The target is a minor tail protein, or possibly one domain of it. Its binding site consists mostly of loops rich in acidic residues, along with a short stretch of strand.

Target sequence: MSDLYSAARVEAAKAQFNWLTDDFKLAFIDVDEYTANTATDLVLDDIPSAAVIAISDALDTKSVSASGWMKAGTTIFTAPEGNIGEAVVLFKDTGDATTSTLVAYLDSEEYQSVIPNGADIYVLWHADGIIQF

Starting antibody Fv: VH: QVQLVQSGAEVKKPGASVKVSCKASGYDFTKEAIHWVRQAPGQGLEWMGRIVPQVGAAKYAPRLQDRVTMTRDTSTSTVYMELSSLRSEDTAVYYCAREYFRIFDYWGQGTTVTVSS VL: DVVMTQSPLSLPVTLGQPASISCKSSQSLLSSDGKNLLNWFQQRPGQSPRRLIYEASNRFSGVPDRFSGSGSGTDFTLKISRVEAEDVGVYYCMQTLKLPYTFGQGTRLEIK

This is the structural model for those sequences.
């Protein structure tokens, strides 16, 4: 199950969150080195940086369904050191970890991952979408 | 301002253990890894391991992993490195260093450990 | 393990002249988000290492602008445009792409 960070709900309520125009990225997380607190962790800087195995490029091919599901294309981590069974954290990227708002903690059951060339990790989303407020 | 302050010099005999402390201040101690690096006299730097204080998870250099233990006390913002079964080649200055997003930005002052009979 | 190789290991320099230190890695240090995970440190005689450069080319605050870092992938360079007496010491590169983190052997800079 996805677990939304309170920081993103607050931004949405203030009209400071736009899935289509803001930049979003994934942080590939070592689950043994971070215990998420989605009520109190606000920005990327609140995640122990040692737990961040890799950061993706910006999510592309973004859309929003008629029922409000946020969608994006396949995301790639280039040759990370982590295992397939790790978690990913969705965040709104500002280029600065102290202002990049955390959006969702997605455990290994919330997405499909594959390693087609033995190195790169492809993150594949459910057809319904990634998150919904 | 971020500071890492280490415990004082130690003299030990072969076969003993040593426990070095590193007290952090000026940031949220629980969020960032502390690494341990040692430097034998006249030699370069050797990475020993690191601990993530939020969860207490540690990772060690393979050639030291059977003798080194890293722990933390969140109430005092302090990490500890314990090295057991000391040998003369463990004589070194031991440093703690903070990592922030794969950047070593602050170092402790160093702790000299001398192993001699 | 990623092997880091520095050259030269000893670098005598005349005051006011430039110095250049090479650091080479056994594999690319370019992370998936496009950053080169290479750090430079200075260790003055009798002191702990101090931070100089992160992500191959970014100076830390308080580091004089005569220090500059460059390079990408496997080949990196630290330059001092005009060496001063306070620059005497040993310079280390370090990779932070993957554990165990590894250092170059160090380059001893001396005034000749």
């Amino acid at each position: 199950m996805s677990d939304l960070y309170s920081a993103a709900r607050v931004e949405a309520a203030k009209a400071q969150f736009n899935w289509l125009t803001d930049d979003f990225k994934l942080a590939f997380i070592d689950v043994d080195e971070y215990t998420a607190n989605t009520a109190t962790d606000l920005v990327l800087d609140d995640i122990p940086s040692a737990a961040v195995i890799a950061i993706s490029d910006a999510l592309d091919t973004k859309s929003v369904s008629a029922s409000g599901w946020m969608k994006a294309g396949t995301t790639i981590f280039t040759a990370p050191e982590g295992n397939i069974g790790e978690a990913v954290v969705l965040f709104k990227d500002t280029g600065d970890a102290t202002t990049s708002t955390l959006v969702a903690y997605l455990d290994s059951e919330e997405y499909q991952s594959v390693i087609p060339n033995g190195a790169d990790i492809y993150v594949l989303w459910h057809a319904d979408g990634i998150i919904q407020f | 301002q971020v500071q890492l302050v280490q415990s004082g010099a130690e003299v030990k005999k072969p076969g003993a253990s040593v426990k070095v402390s590193c007290k952090a201040s000026g940031y949220d101690f629980t969020k960032e890894a502390i690494h341990w690096v040692r430097q034998a006299p006249g030699q370069g730097l050797e990475w020993m391991g690191r601990i993530v204080p939020q969860v207490g998870a540690a990772k060690y250099a393979p050639r030291l992993q059977d003798r080194v233990t890293m722990t933390r006390d969140t109430s005092t913002s302090t990490v500890y490195m314990e090295l057991s079964s000391l040998r003369s080649e463990d004589t070194a200055v031991y440093y703690c260093a903070r990592e922030y997003f794969r950047i070593f930005d602050y170092w402790g002052q160093g702790t000299t450990v001398t192993v001699s009979s | 393990d990623v092997v880091m190789t520095q050259s030269p290991l000893s670098l005598p320099v005349t005051l006011g002249q430039p110095a250049s230190i090479s650091c080479k890695s056994s594999q690319s240090l370019l992370s998936s988000d496009g950053k080169n995970l290479l750090n430079w440190f200075q260790q003055r005689p009798g002191q702990s290492p101090r931070r100089l450069i992160y992500e191959a080319s970014n100076r830390f605050s308080g580091v004089p602008d005569r220090f500059s870092g460059s390079g990408s992938g496997t080949d990196f360079t630290l330059k001092i445009s005009r060496v001063e007496a306070e620059d005497v010491g040993v310079y280390y590169c370090m990779q932070t792409l993957k554990l165990p983190y590894t250092f170059g052997q160090g380059t001893r800079l001396e005034i000749k």

Every structure and binding outcome here is a prediction, with no experimental measurement behind it. Residues are numbered sequentially along each chain, not by an antibody convention. Each mutant is made from the best design so far, the baseline, and compared with it.

Is heavy-chain Y100Q/F101M an upgrade or a downgrade? In CDR-H3, Tyr100 hydrogen-bonds to target Asp45 and rests against it. Phe101 touches target Leu44, Ser49, Val52 and Ala97, and its backbone hydrogen-bonds to Ser49.

The prediction is a large downgrade. The mutant cannot be placed reliably on the target, so its contacts are unknown. Flexible side chains may be poor replacements for two aromatic rings, though this pair does not separate their effects.

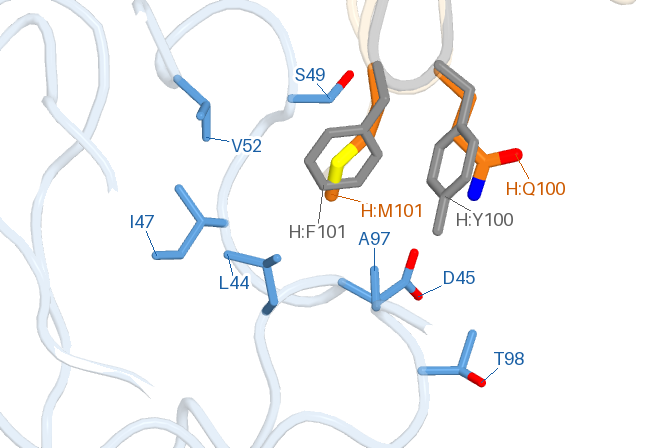
Heavy-chain Y100Q/F101M is overlaid on the baseline pose, with old side chains gray, new ones orange, and target residues, including Leu44, Asp45 and Ser49, blue. Only one of the repeated predictions is pictured each time, with dashes for its possible hydrogen bonds; the text counts only contacts that most of the models share.

Is heavy-chain V52R/R102V a stronger binder than the baseline? Val52 in CDR-H2 lies against target Glu33 and Pro48, while Arg102 in CDR-H3 hydrogen-bonds to the backbone of target Ile53.

No, it is predicted to be much weaker, and no dependable pose emerges. Arginine might seem suited to an acidic site, but it may be too long for the valine's space. Losing the bond to Ile53 could also be responsible.

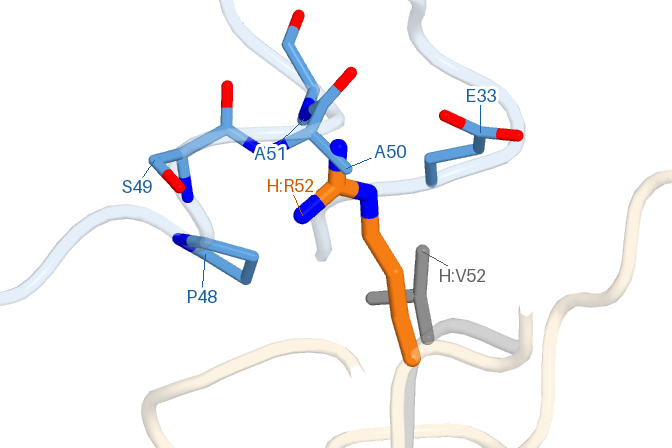
Heavy-chain V52R is overlaid on the baseline pose near target Glu33, Pro48 and Ala50.

Would heavy-chain V55T/light-chain D33E be a step backward? Val55 in CDR-H2 touches target Glu33, and Asp33 in CDR-L1 touches target Ile55.

No, it is a computed step forward, and both substitutions enter the baseline. Heavy-chain Thr55 hydrogen-bonds to the backbone of target Asp32 and contacts Asp32, Glu33 and Tyr34, while light-chain Glu33 stays against Ile55. Heavy-chain Arg50 and Ala57 and light-chain Leu97 gain contacts with target Ala50, Asp32 and Glu81, respectively. Meanwhile, heavy-chain Phe101 loses target Leu44 and Val52, and light-chain Ser32 loses target Thr78. Threonine offers a hydroxyl in a valine-sized side chain, a plausible source of the gain, but neither substitution is tested alone.

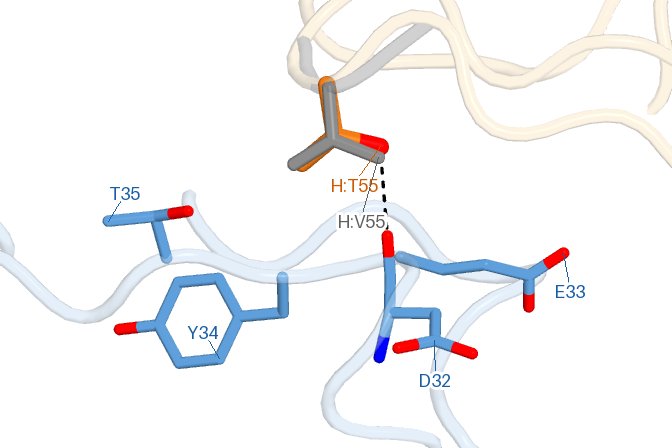
Heavy-chain V55T is shown with target Asp32, Glu33, Tyr34 and Thr35.

Does light-chain L97T favor or disfavor binding? Leu97 in CDR-L3 leans on target Glu81.

It is predicted to do neither, and leucine stays. The shorter threonine only grazes Glu81, suggesting that this contact contributes little.

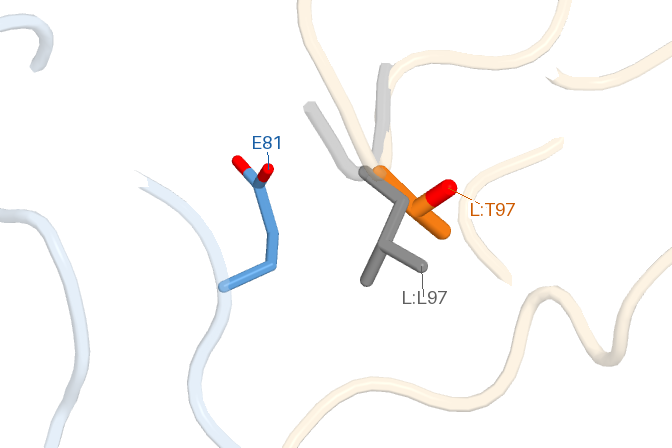
Light-chain L97T is shown with target Glu81.

For binding to the target, is light-chain S32R an upgrade or a downgrade? Ser32 in CDR-L1 hydrogen-bonds to the backbone of target Ile55 and touches Pro80.

It is a steep downgrade in modelled binding, with no trustworthy placement. A serine bonded to the target's backbone sits close to the surface, probably leaving too little room for arginine.

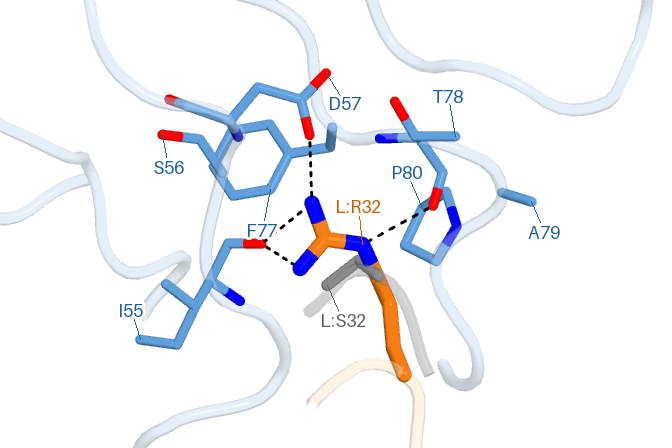
Light-chain S32R appears with target residues including Ile55, Asp57, Thr78 and Pro80.

Does heavy-chain Y100Q alone make a stronger binder than the baseline? It replaces the CDR-H3 tyrosine that both lies against target Asp45 and hydrogen-bonds to it.

No, predicted binding is far weaker, and the pose is uncertain. This substitution is therefore damaging even with Phe101 intact. Glutamine can form hydrogen bonds too, so tyrosine's advantage probably lies in its rigid ring, which supplies a broad surface and holds the hydroxyl in position.

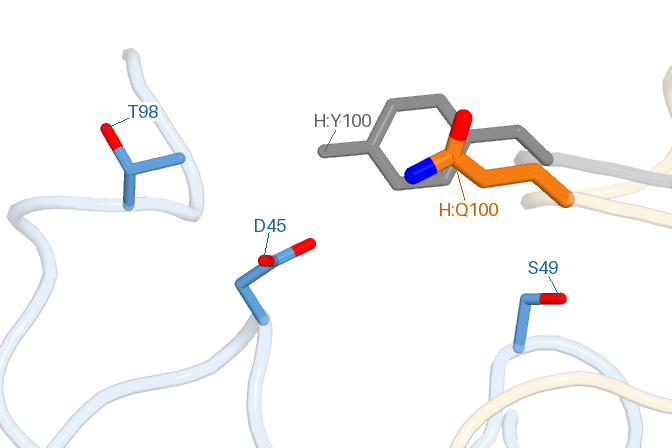
Heavy-chain Y100Q is shown with target Asp45, Ser49 and Thr98.

Would heavy-chain K31Y/light-chain K98T be a step backward? In the baseline, Lys31 in CDR-H1 forms salt bridges with target Asp45 and Asp46, and Lys98 in CDR-L3 forms one with target Glu81.

Yes, computed binding worsens sharply, and the new contacts cannot be assigned. Removing two positive charges that face an acidic surface is a likely cause, although each lysine's share is unknown.

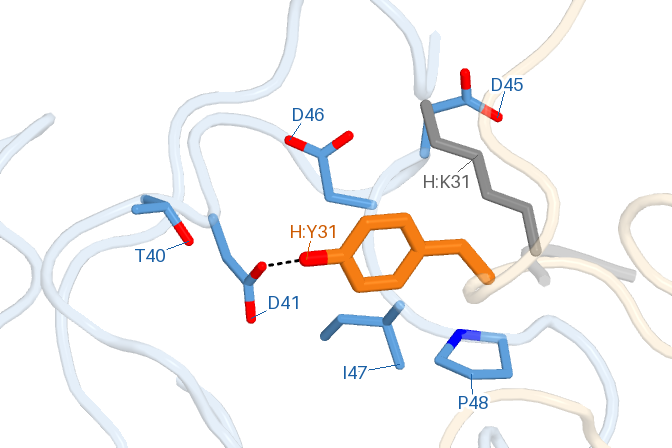
Heavy-chain K31Y appears with target residues including Asp41, Asp45 and Asp46.

Does heavy-chain T55N/R102V favor or disfavor binding? Thr55 in CDR-H2 fits against target Asp32 through Tyr34 and bonds to the Asp32 backbone. Arg102 in CDR-H3 bonds to the backbone of target Ile53.

It strongly disfavors predicted binding, leaving no convincing pose. Both mutants containing R102V fare badly, which casts suspicion on valine, whose side chain cannot donate a hydrogen bond. Each carries a second substitution, however, so the cause remains open.

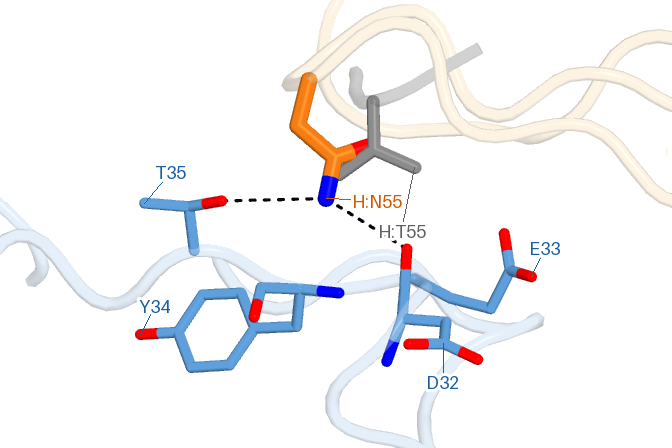
Heavy-chain T55N is shown with target Asp32, Glu33, Tyr34 and Thr35.

Is light-chain Q27L an upgrade or a downgrade? Gln27 in CDR-L1 makes no lasting contact with the target.

Neither: the prediction is a sideways move, and glutamine stays. Leucine does not engage the target steadily either, so this position probably lies outside the working interface.

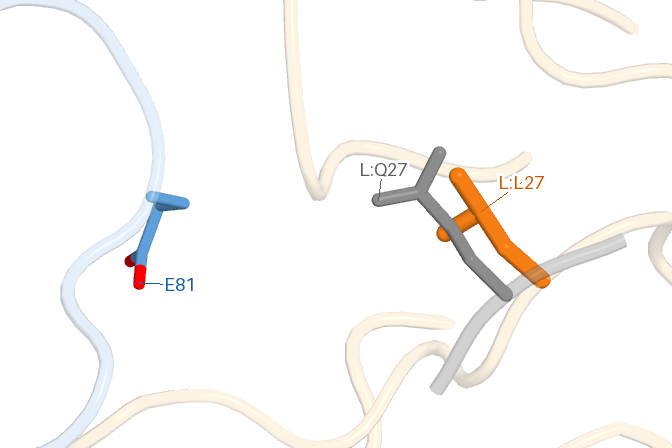
Light-chain Q27L is shown with target Glu81.

Is heavy-chain A57S/light-chain E33D a stronger binder than the baseline? Ala57 in CDR-H2 touches target Asp32. Glu33 in CDR-L1, here returned to its starting aspartate, touches target Ile55.

No, it is predicted to be about equivalent, and neither substitution is kept. Ser57 hydrogen-bonds to target Glu33, while light-chain Asp33 keeps the Ile55 contact and adds a bond between their backbones. Other contacts shift both ways: heavy-chain Phe101 regains target Leu44, for example, but heavy-chain Glu32 loses its bond to the backbone of target Ser49. These exchanges may cancel out, so a new hydrogen bond need not mean a better design.

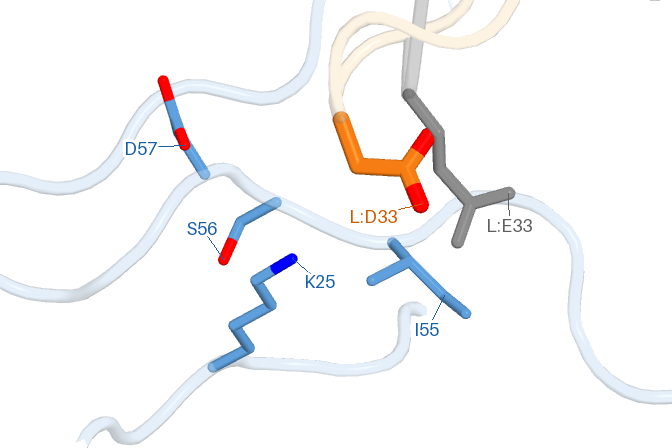
Light-chain E33D is shown with target Lys25, Ile55, Ser56 and Asp57.

Would light-chain L97I be a step backward? It replaces the CDR-L3 leucine resting on target Glu81 with its isomer.

No, in modelled binding it is more like standing still, and the baseline is unchanged. Isoleucine hardly reaches Glu81, while light-chain Ser32 regains target Thr78. With threonine and isoleucine both tolerated, position 97 seems undemanding.

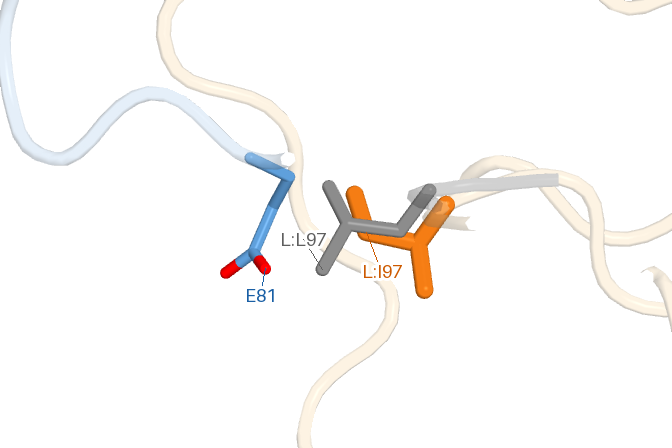
Light-chain L97I is shown with target Glu81.

Does heavy-chain E32D/Y100N favor or disfavor binding? Glu32 in CDR-H1 hydrogen-bonds to the side chain and backbone of target Ser49, but sits near the like-charged target Asp45. Tyr100 in CDR-H3 contacts and bonds to that same aspartate.

The pair is predicted to disfavor binding heavily, and its placement is unresolved. Aspartate keeps the negative charge yet may fall short of Ser49. Given the Y100Q result, though, losing the tyrosine ring could be explanation enough.

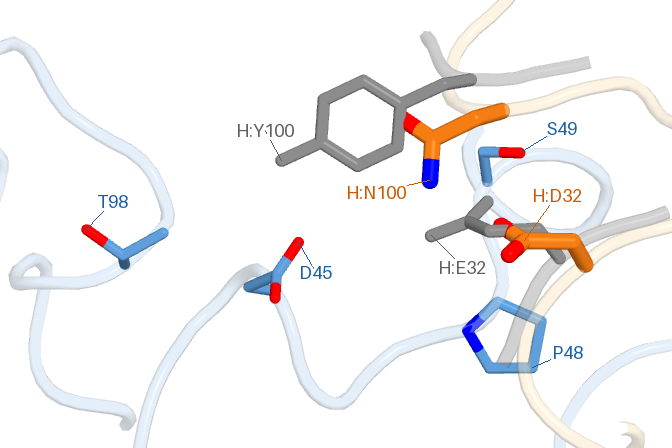
Heavy-chain E32D/Y100N is shown with target Asp45, Pro48, Ser49 and Thr98.

Is heavy-chain F101W an upgrade or a downgrade? In the baseline, this CDR-H3 phenylalanine touches target Ser49 and Ala97, and its backbone bonds to Ser49.

It is a large predicted upgrade, and Trp101 joins the baseline. Tryptophan keeps those interactions and reaches target Leu44 and Val52, which phenylalanine touched in the starting design. Its larger ring probably fills this hydrophobic patch more completely. The gain comes even though light-chain Lys98 loses its salt bridge to target Glu81.

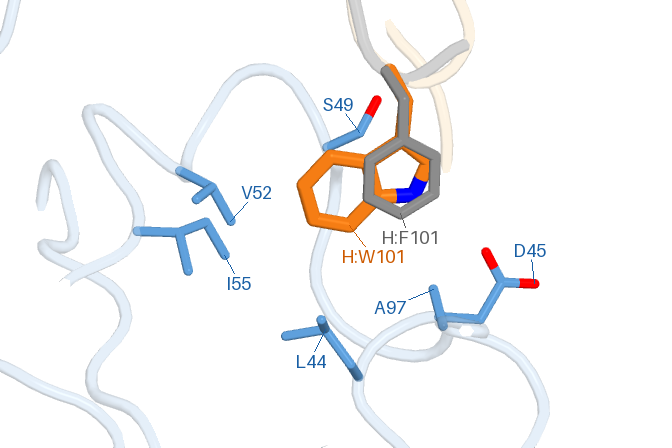
Heavy-chain F101W appears with target residues including Leu44, Ser49, Val52 and Ala97.

Is heavy-chain R50W a stronger binder than the baseline? Arg50 in CDR-H2 forms a salt bridge with target Glu33, touches target Ala50 and hydrogen-bonds to its backbone.

No, it is expected to be far weaker. Tryptophan still touches both residues but makes neither polar interaction, and the return of the light-chain Lys98 salt bridge does not compensate. This position apparently needs arginine's charge and hydrogen bonding more than bulk.

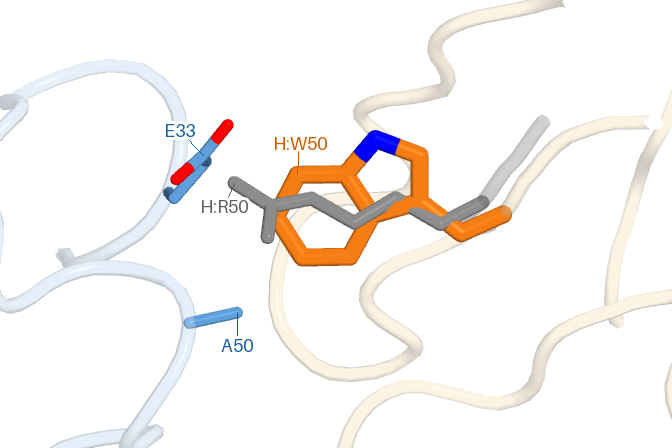
Heavy-chain R50W is shown with target Glu33 and Ala50.

Would heavy-chain V52Y be a step backward? This CDR-H2 valine sits against target Glu33 and Pro48.

Yes, predicted binding worsens greatly, with no reliable pose to inspect. Crowding by the larger side chain is a reasonable inference, and it would also fit the earlier mutant containing V52R.

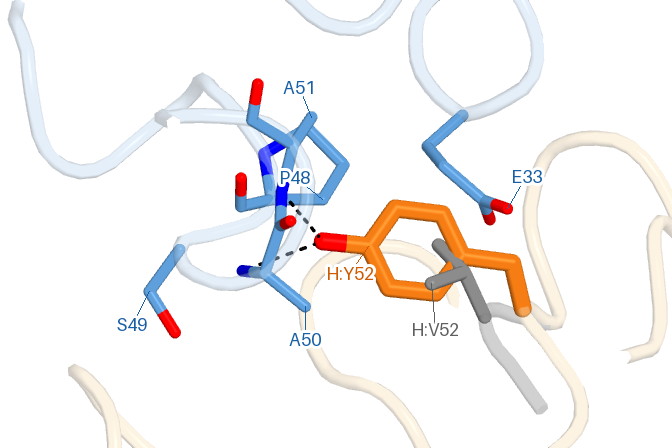
Heavy-chain V52Y appears with target residues including Glu33, Pro48 and Ala50.

The best design carries heavy-chain V55T/F101W and light-chain D33E. Its interface is modelled with confidence, and its predicted binding is far better than that of the starting antibody.

Final sequence: VH: QVQLVQSGAEVKKPGASVKVSCKASGYDFTKEAIHWVRQAPGQGLEWMGRIVPQTGAAKYAPRLQDRVTMTRDTSTSTVYMELSSLRSEDTAVYYCAREYWRIFDYWGQGTTVTVSS VL: DVVMTQSPLSLPVTLGQPASISCKSSQSLLSSEGKNLLNWFQQRPGQSPRRLIYEASNRFSGVPDRFSGSGSGTDFTLKISRVEAEDVGVYYCMQTLKLPYTFGQGTRLEIK

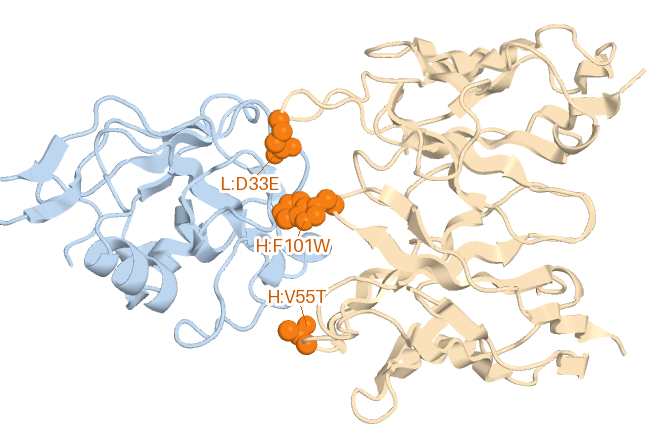
The whole final complex shows the target in pale blue, the binder in pale orange, and side chains that differ from the start as orange spheres.

For this target, the predictions favor an aromatic pair in heavy-chain CDR-H3: Tyr100 against target Asp45, and Trp101 across target Leu44, Ser49, Val52 and Ala97. In CDR-H2 they favor Arg50 opposite target Glu33 and a compact Val52. Heavy-chain Thr55 and light-chain Glu33 are favored as a pair, and both bond to the target's backbone in the final model. So does heavy-chain Arg102, which, like heavy-chain Lys31 and Glu32, seems worth keeping but is only changed in combination. Heavy-chain Lys59 forms salt bridges with target Asp30 and Glu33 and remains untested.

The predictions argue against bulky residues at heavy-chain 52 or light-chain 32, amide side chains at heavy-chain 100, and loss of the heavy-chain positive charges facing the acidic loops. Light-chain 27 and 97 tolerate the substitutions tried but gain nothing from them, and the salt bridge to target Glu81 appears dispensable.